# Tuning a minibinder against a YafQ family toxin

The surface this binder covers includes exposed strand edges, hydrophobic helix faces and a tryptophan-bearing loop. It belongs to an Acetomicrobium YafQ family toxin from a type II toxin-antitoxin system. All structures and effects described here are a structural model's predictions, plausible but never measured.

Target: MLDIRYSSQFKKDIRRLKRQGKDLEKLREAILLLAEGVALPAHYLDHSLRGQWNKYREIHIENDWILIYRKTEKELSFSFNRFTFRTF

Starting binder: QRRRLTIGLLPAGELNRPGLSDEERFREIERYLRRRGFGPDGANSAPFTTVSASPEEWWDILMRAVDADEDDQ

Predicted structure:
């Protein structure tokens, strides 16, 4: 299980990509790799942002689109002792 | 293996234009993130949707949400 967070603007960006005929499979593949925690192929150019934003990373999906992401290790616990969900 | 992934997209054309310094590029990314509600500490000022699903199920859920909003907007 993975908690994926996205904004309404992310959905608008996806709609724009679909209207432009872009290959959404590359975006799907990138997100799946990130979700599995597998090292990304080098062509994605995965690197951290600078300064106060250094918890975010940038990857290049195509020449036209960049995915910005932040991955946190949220322990998903099945102990409902005050609203924590953790997978072991 | 269970993780939270916060994602957003940027049109690369504005960020890949010739002559853009690394500092200017970073400022454009920062401006984009702030306008979309991202915070540098991970707090977000705009509503984000959180979906807990397998990666394959998540993509289908997202695509259905994208298609539904397009028809209604």
């Amino acid at each position: 299980m993975l908690d994926i967070r996205y904004s309404s603007q992310f959905k608008k960006d996806i709609r724009r990509l679909k209207r432009q005929g872009k290959d959404l499979e590359k975006l799907r593949e990138a997100i799946l790799l990130l979700a599995e925690g597998v090292a990304l192929p080098a062509h994605y150019l995965d690197h951290s942002l600078r300064g106060q934003w250094n918890k975010y990373r940038e990857i290049h999906i195509e020449n036209d689109w960049i995915l910005i992401y932040r991955k946190t290790e949220k322990e998903l616990s099945f102990s409902f002792n005050r609203f924590t969900f953790r997978t072991f | 293996q269970r993780r939270r992934l916060t994602i957003g997209l940027l049109p690369a054309g504005e960020l890949n234009r010739p002559g853009l310094s690394d500092e200017e590029r970073f400022r454009e990314i920062e401006r984009y993130l702030r306008r979309r509600g991202f915070g540098p500490d991970g707090a977000n000022s705009a509503p984000f949707t959180t979906v807990s699903a397998s990666p394959e199920e998540w993509w289908d859920i997202l695509m259905r949400a994208v298609d539904a909003d397009e028809d209604d907007q």

The 73-residue binder lays its first strand between target strands around Arg5 and Ile68, with a second strand and helices covering the neighbouring surface. Each variant is compared with the parent, the best design so far. Mutations are always in the binder.

## 1. Positions 4 and 10

Q: I'm curious: do arginine 4 to tyrosine and leucine 10 to lysine leave the target bound more firmly than the parent does?

A: No, just as firmly, by prediction. Both sit in the first strand. Tyr4 gives up a salt bridge with target Asp3 but escapes the like charge of target Arg5 and hydrogen-bonds to target Lys71. Lys10 loses leucine's packing on target Ile66 and Ile68 and its backbone bond to Ile66. Gains and losses may cancel, and neither mutation is kept.

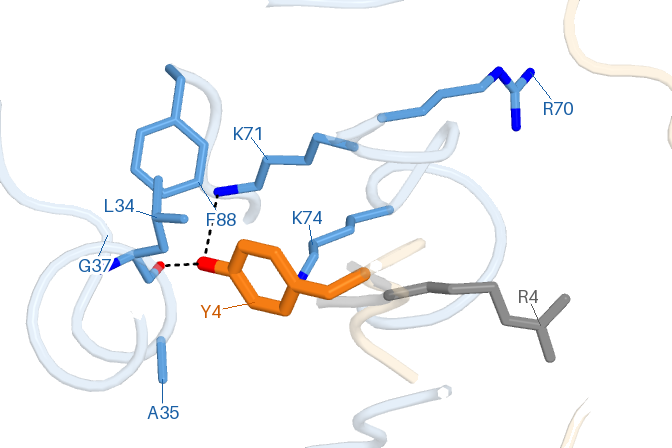
Arginine 4 to tyrosine near target Lys71 and Lys74, with the old side chain gray, the new one orange and target residues blue. In every panel, a dashed line is a polar contact in that particular model; the text goes by what most predictions agree on, which may be fewer bonds.

## 2. Position 48

Q: How does phenylalanine 48 to tryptophan affect predicted binding?

A: Neutral. Either ring packs from this loop position against target Arg5, Tyr6 and Ser7. The larger ring finds no new partner, and Phe48 stays.

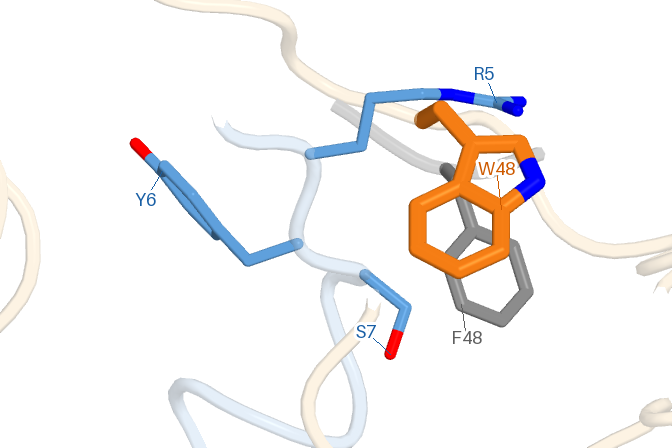
Phenylalanine 48 to tryptophan beside target Arg5, Tyr6 and Ser7.

## 3. Positions 3 and 29

Q: How do arginine 3 to histidine and isoleucine 29 to valine alter the interaction?

A: They leave the modelled interaction essentially unaltered. In the first strand, His3 keeps the backbone bond to target Asp3, shedding both a salt bridge with target Glu73 and a like-charge approach to target Lys71, possibly an even trade. In the second helix, the shorter Val29 only grazes target Leu49, where isoleucine packs. The parent stands.

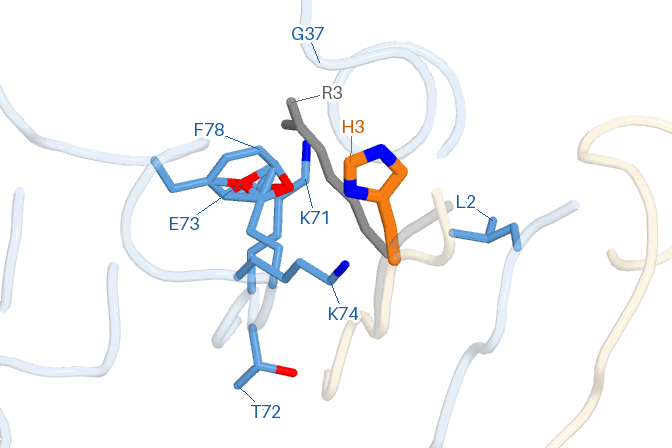
Arginine 3 to histidine near target Lys71 and Glu73.

## 4. Positions 6 and 33

Q: Would threonine 6 to glycine and leucine 33 to histidine hurt how the binder sticks?

A: Yes, they're predicted to hurt, and the variant cannot be placed reliably on the target. In the parent, first-strand Thr6 packs on target Arg5 and shares a backbone bond with target Arg70, while second-helix Leu33 rests on target Trp53 and Ile68. Glycine may loosen the strand, and polar histidine may suit that oily patch poorly. Either could be responsible, and both are dropped.

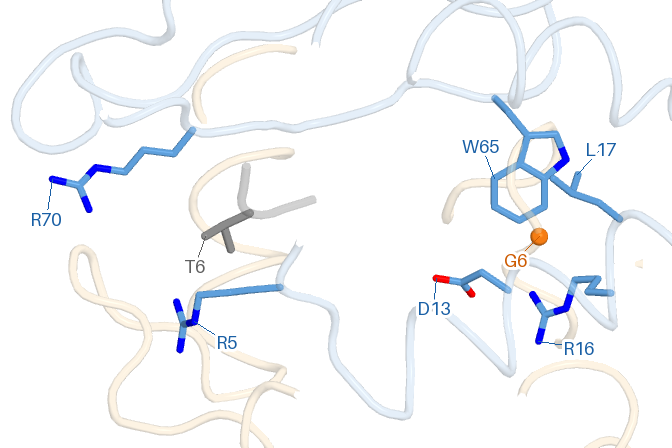
Threonine 6 to glycine near target Arg5 and Arg70, with the variant laid onto the parent's pose.

## 5. Positions 36 and 49

Q: Is the variant with arginine 36 to histidine and threonine 49 to tryptophan worse at binding than the parent?

A: No, it is predicted to be about equivalent. In the second helix, His36 loses the salt bridge to target Asp13 but hydrogen-bonds to target Gln9. In the second strand, Trp49 keeps the backbone bond to target Tyr6 and extends its packing to target Ser7. Neither is carried forward.

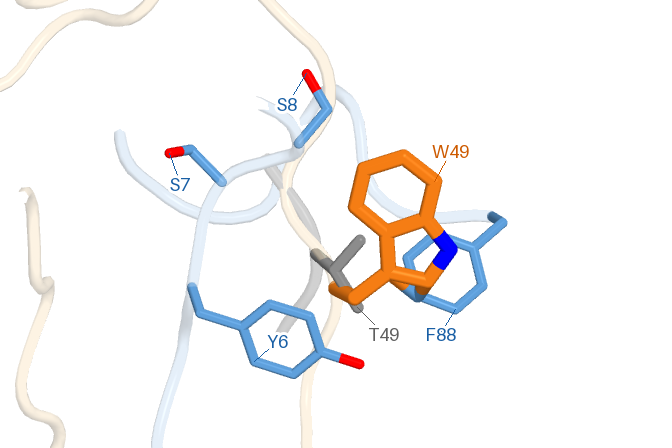
Threonine 49 to tryptophan beside target Tyr6 and Ser7.

## 6. Positions 25 and 69

Q: Do arginine 25 to tyrosine and aspartate 69 to alanine leave the target held more firmly?

A: No, the predicted hold is about the same. Second-helix Tyr25 replaces a salt bridge to target Glu58 with a hydrogen bond and packing. Third-helix Ala69 forfeits salt bridges to target Lys11 and Arg15. Those charge pairs may contribute little, or the tyrosine may compensate. The parent is unchanged.

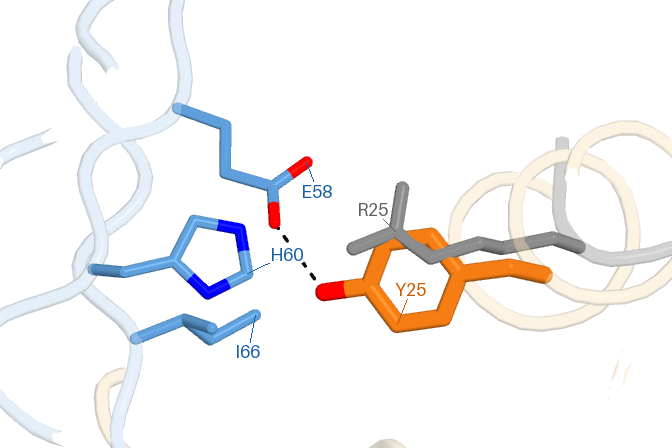
Arginine 25 to tyrosine near target Glu58, His60 and Ile66.

## 7. Positions 36 and 58

Q: How do arginine 36 to asparagine and tryptophan 58 to phenylalanine affect predicted binding?

A: Positive. Asn36 still touches target Gln9 but loses the salt bridge to target Asp13. Third-helix Phe58 packs on target Ile4, Tyr6 and Ile31, as tryptophan does, and neighbouring binder Trp59 now reaches target Leu24. A smaller ring may let the helix settle better, though neither mutation is tested alone. This variant becomes the parent.

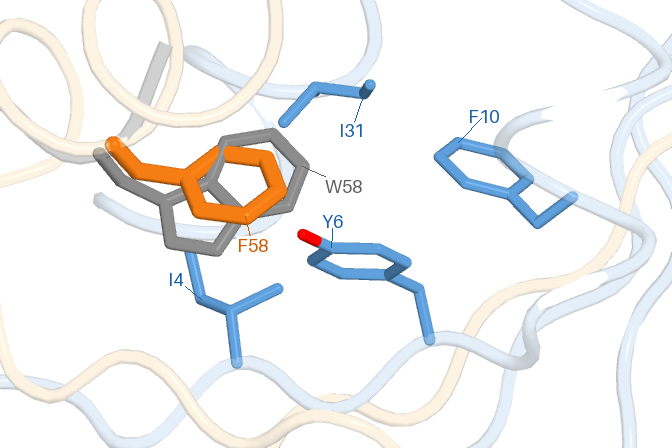
Tryptophan 58 to phenylalanine among target Ile4, Tyr6, Phe10 and Ile31.

## 8. Position 7

Q: How does isoleucine 7 to leucine alter the interaction?

A: The predicted interaction is much the same. This first-strand residue keeps its backbone bond to target Arg5 and its packing on target Phe10 and Ile31, while exchanging target Tyr69 for Ile4. The hydrophobic pocket seems to accept either shape. Ile7 stays.

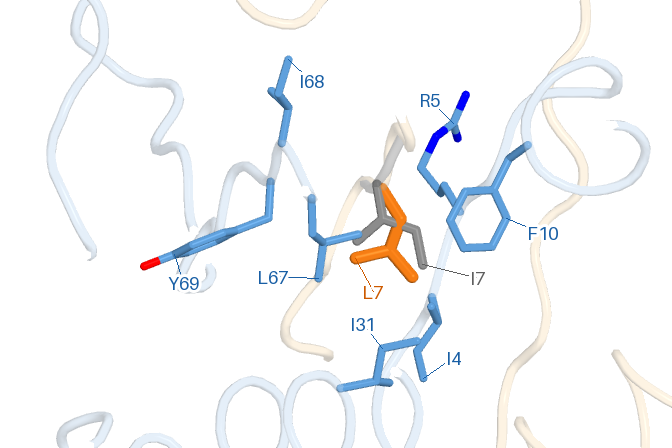
Isoleucine 7 to leucine among target Ile4, Phe10, Ile31 and Tyr69.

## 9. Position 52

Q: Would serine 52 to tyrosine hurt how the binder sticks?

A: No, it's predicted to help, actually. Second-strand Ser52 hydrogen-bonds to target Asp3, whereas tyrosine lies across target Met1, Leu2 and Asp3. Nearby binder Pro55 also gains contact with target Leu2. Covering the target's N-terminus with a broad ring probably outweighs the lost bond. Tyr52 joins the parent.

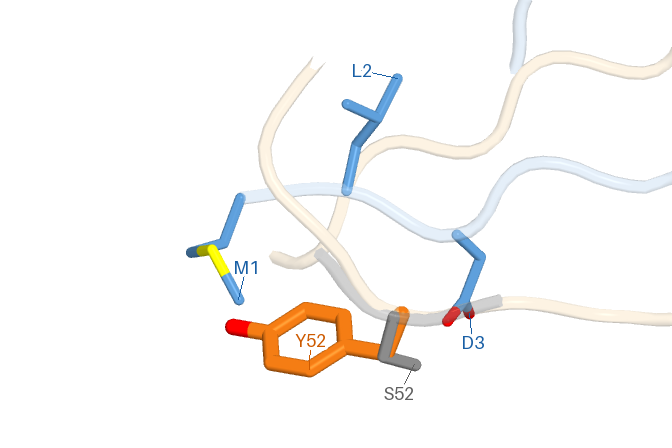
Serine 52 to tyrosine beside target Met1, Leu2 and Asp3.

## 10. Position 11

Q: Is the proline 11 to alanine variant worse at binding than the parent?

A: Yes, it is predicted to be worse. Pro11, in the loop after the first strand, packs on target Trp65. Alanine loses that contact, and binder Leu9 slips off target Leu27 and Trp65. Proline's rigid ring may hold this stretch in shape, and it stays.

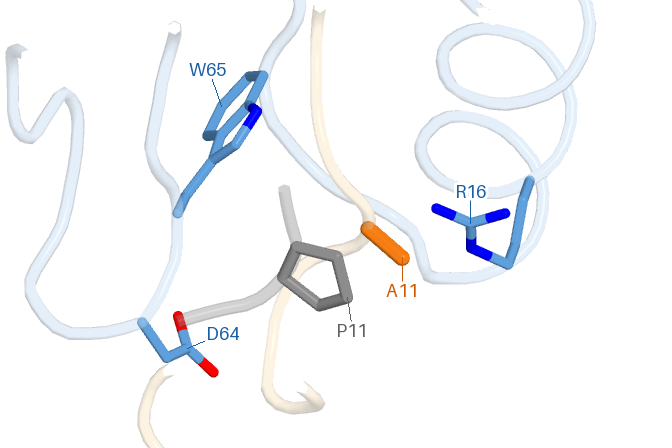
Proline 11 to alanine near target Arg16, Asp64 and Trp65.

## 11. Position 48

Q: Does phenylalanine 48 to leucine leave the target bound more firmly?

A: No, less firmly, by prediction. Leucine touches the same target Arg5, Tyr6 and Ser7, so its partners alone don't explain the decline. Since tryptophan is tolerated, a flat aromatic face may be what suits this spot. Phe48 remains.

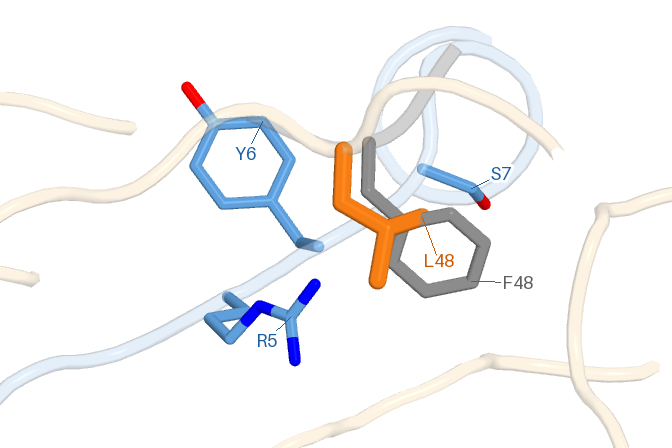
Phenylalanine 48 to leucine beside target Arg5, Tyr6 and Ser7.

## 12. Position 11

Q: How does proline 11 to leucine affect predicted binding?

A: Negative. Leu11 leaves target Trp65 to pack on target Ile66, taking over the backbone bond that binder Leu10 makes there. Binder Leu9 again loses target Leu27 and Trp65. With small and large replacements both faring worse, proline's constraint on the backbone looks more important than bulk. The parent keeps it.

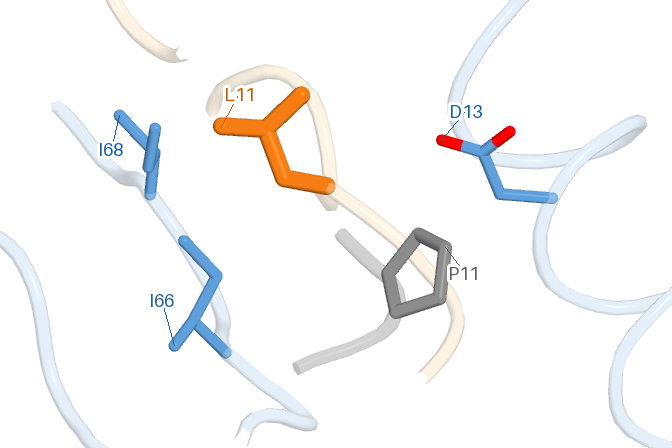
Proline 11 to leucine near target Asp13, Ile66 and Ile68, with the parent laid onto the variant's pose.

## 13. Positions 16 and 57

Q: How do asparagine 16 to isoleucine and glutamate 57 to aspartate alter the interaction?

A: The modelled interaction is diminished. First-helix position 16 merely brushes the target, at His60 and Asn63 before and Ile66 after. Third-helix position 57 loses a faint contact with target Met1. Binder Ala12 also stops packing on target Trp65 and Ile66, suggesting an indirect effect that can't be assigned to either mutation. Both are discarded.

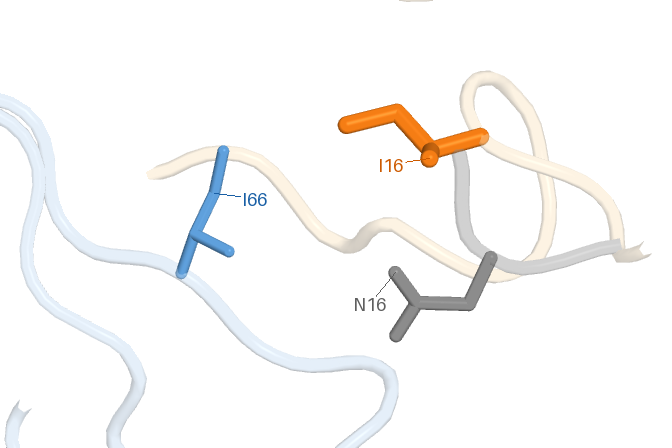
Asparagine 16 to isoleucine near target Ile66, with the parent laid onto the variant's pose.

## 14. Positions 14 and 36

Q: Would glutamate 14 to proline and asparagine 36 to arginine hurt how the binder sticks?

A: No, they're expected to help. The returning Arg36 restores the salt bridge to target Asp13, and binder Leu9 gains packing on target Asp13 and Leu67. First-helix position 14 has no lasting target contact either way, though proline might stiffen the chain there. The credit can't be divided, and both enter the parent.

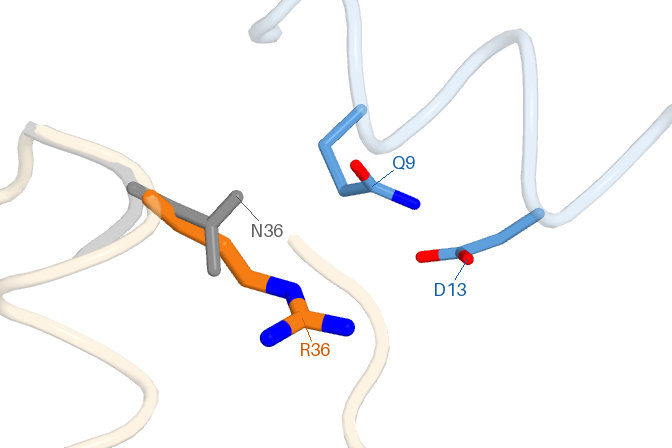
Asparagine 36 to arginine beside target Gln9 and Asp13.

## 15. Position 6

Q: Is the threonine 6 to valine variant worse at binding than the parent?

A: Yes, far worse, by prediction. Valine keeps the packing on target Arg5 and the backbone bond to target Arg70, so these contacts don't explain the drop. It resembles threonine in shape but, like glycine, lacks the hydroxyl, which may be needed in these polar surroundings. Thr6 stays.

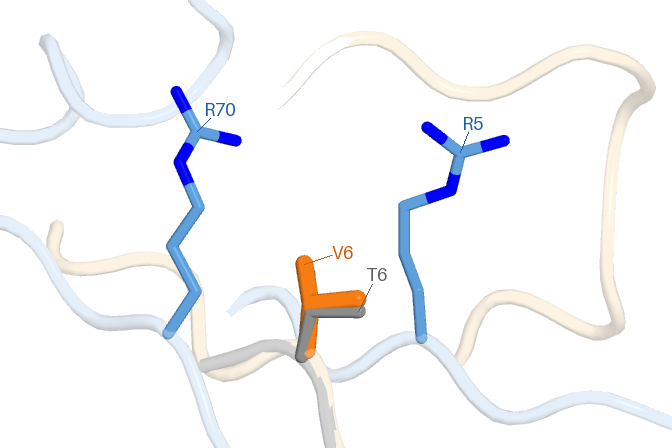
Threonine 6 to valine near target Arg5 and Arg70.

## 16. Position 12

Q: Does alanine 12 to asparagine leave the target bound more firmly?

A: No, the predicted hold is far weaker. First-helix Ala12 nestles against target Asp64, Trp65 and Ile66, while asparagine finds no steady partner. Binder Leu10 also loses its backbone bond and packing with target Ile66. The larger, polar side chain probably doesn't fit and displaces this segment. Ala12 is retained.

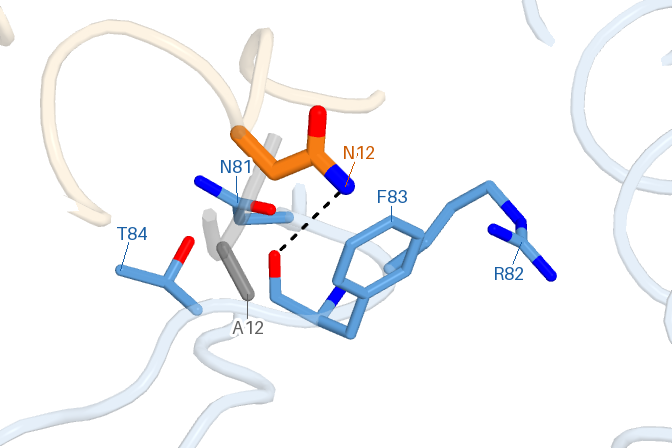
Alanine 12 to asparagine with target Asn81, Arg82, Phe83 and Thr84, the parent laid onto the variant's pose.

## What this target wants

The best design is variant 14, predicted to bind far better than the start, with a confidently modelled interface. It carries glutamate 14 to proline, serine 52 to tyrosine and tryptophan 58 to phenylalanine, with Arg36 back in place.

Final binder: QRRRLTIGLLPAGPLNRPGLSDEERFREIERYLRRRGFGPDGANSAPFTTVYASPEEFWDILMRAVDADEDDQ

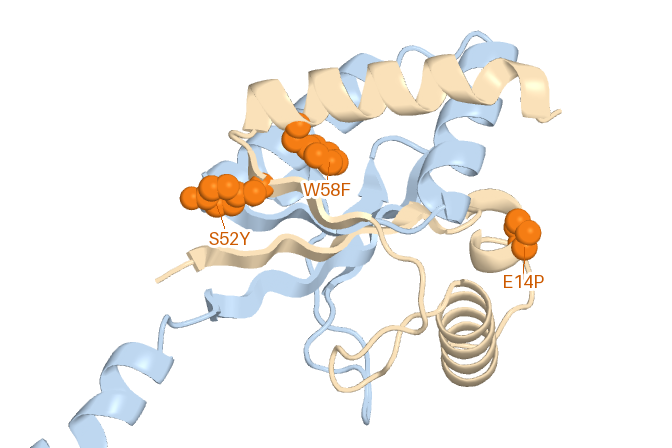
The whole final complex, with the target pale blue, the binder pale orange and side chains that differ from the start as orange spheres.

The predictions favor a binder built on strand pairing, with residues 2 to 10 and 49 to 53 bonded to the target's backbone. Hydrophobic side chains fill in around them: binder Ile7, Leu9, Phe58 and Trp59 cover the patch around target Phe10, Leu27 and Ile31, and binder Phe26 and Leu33 rest on target Trp53.

They also favor threonine at binder position 6, proline at 11, a small alanine at 12, an aromatic ring at 48 and tyrosine at 52. Pro14 and Phe58 belong to improved variants but are never tested alone. The salt bridges from positions 3, 4, 25, 36 and 69 appear negotiable, at least in paired mutations. What the predictions advise against is removing the hydroxyl at 6, replacing the proline at 11, crowding position 12 or trading the ring at 48 for leucine.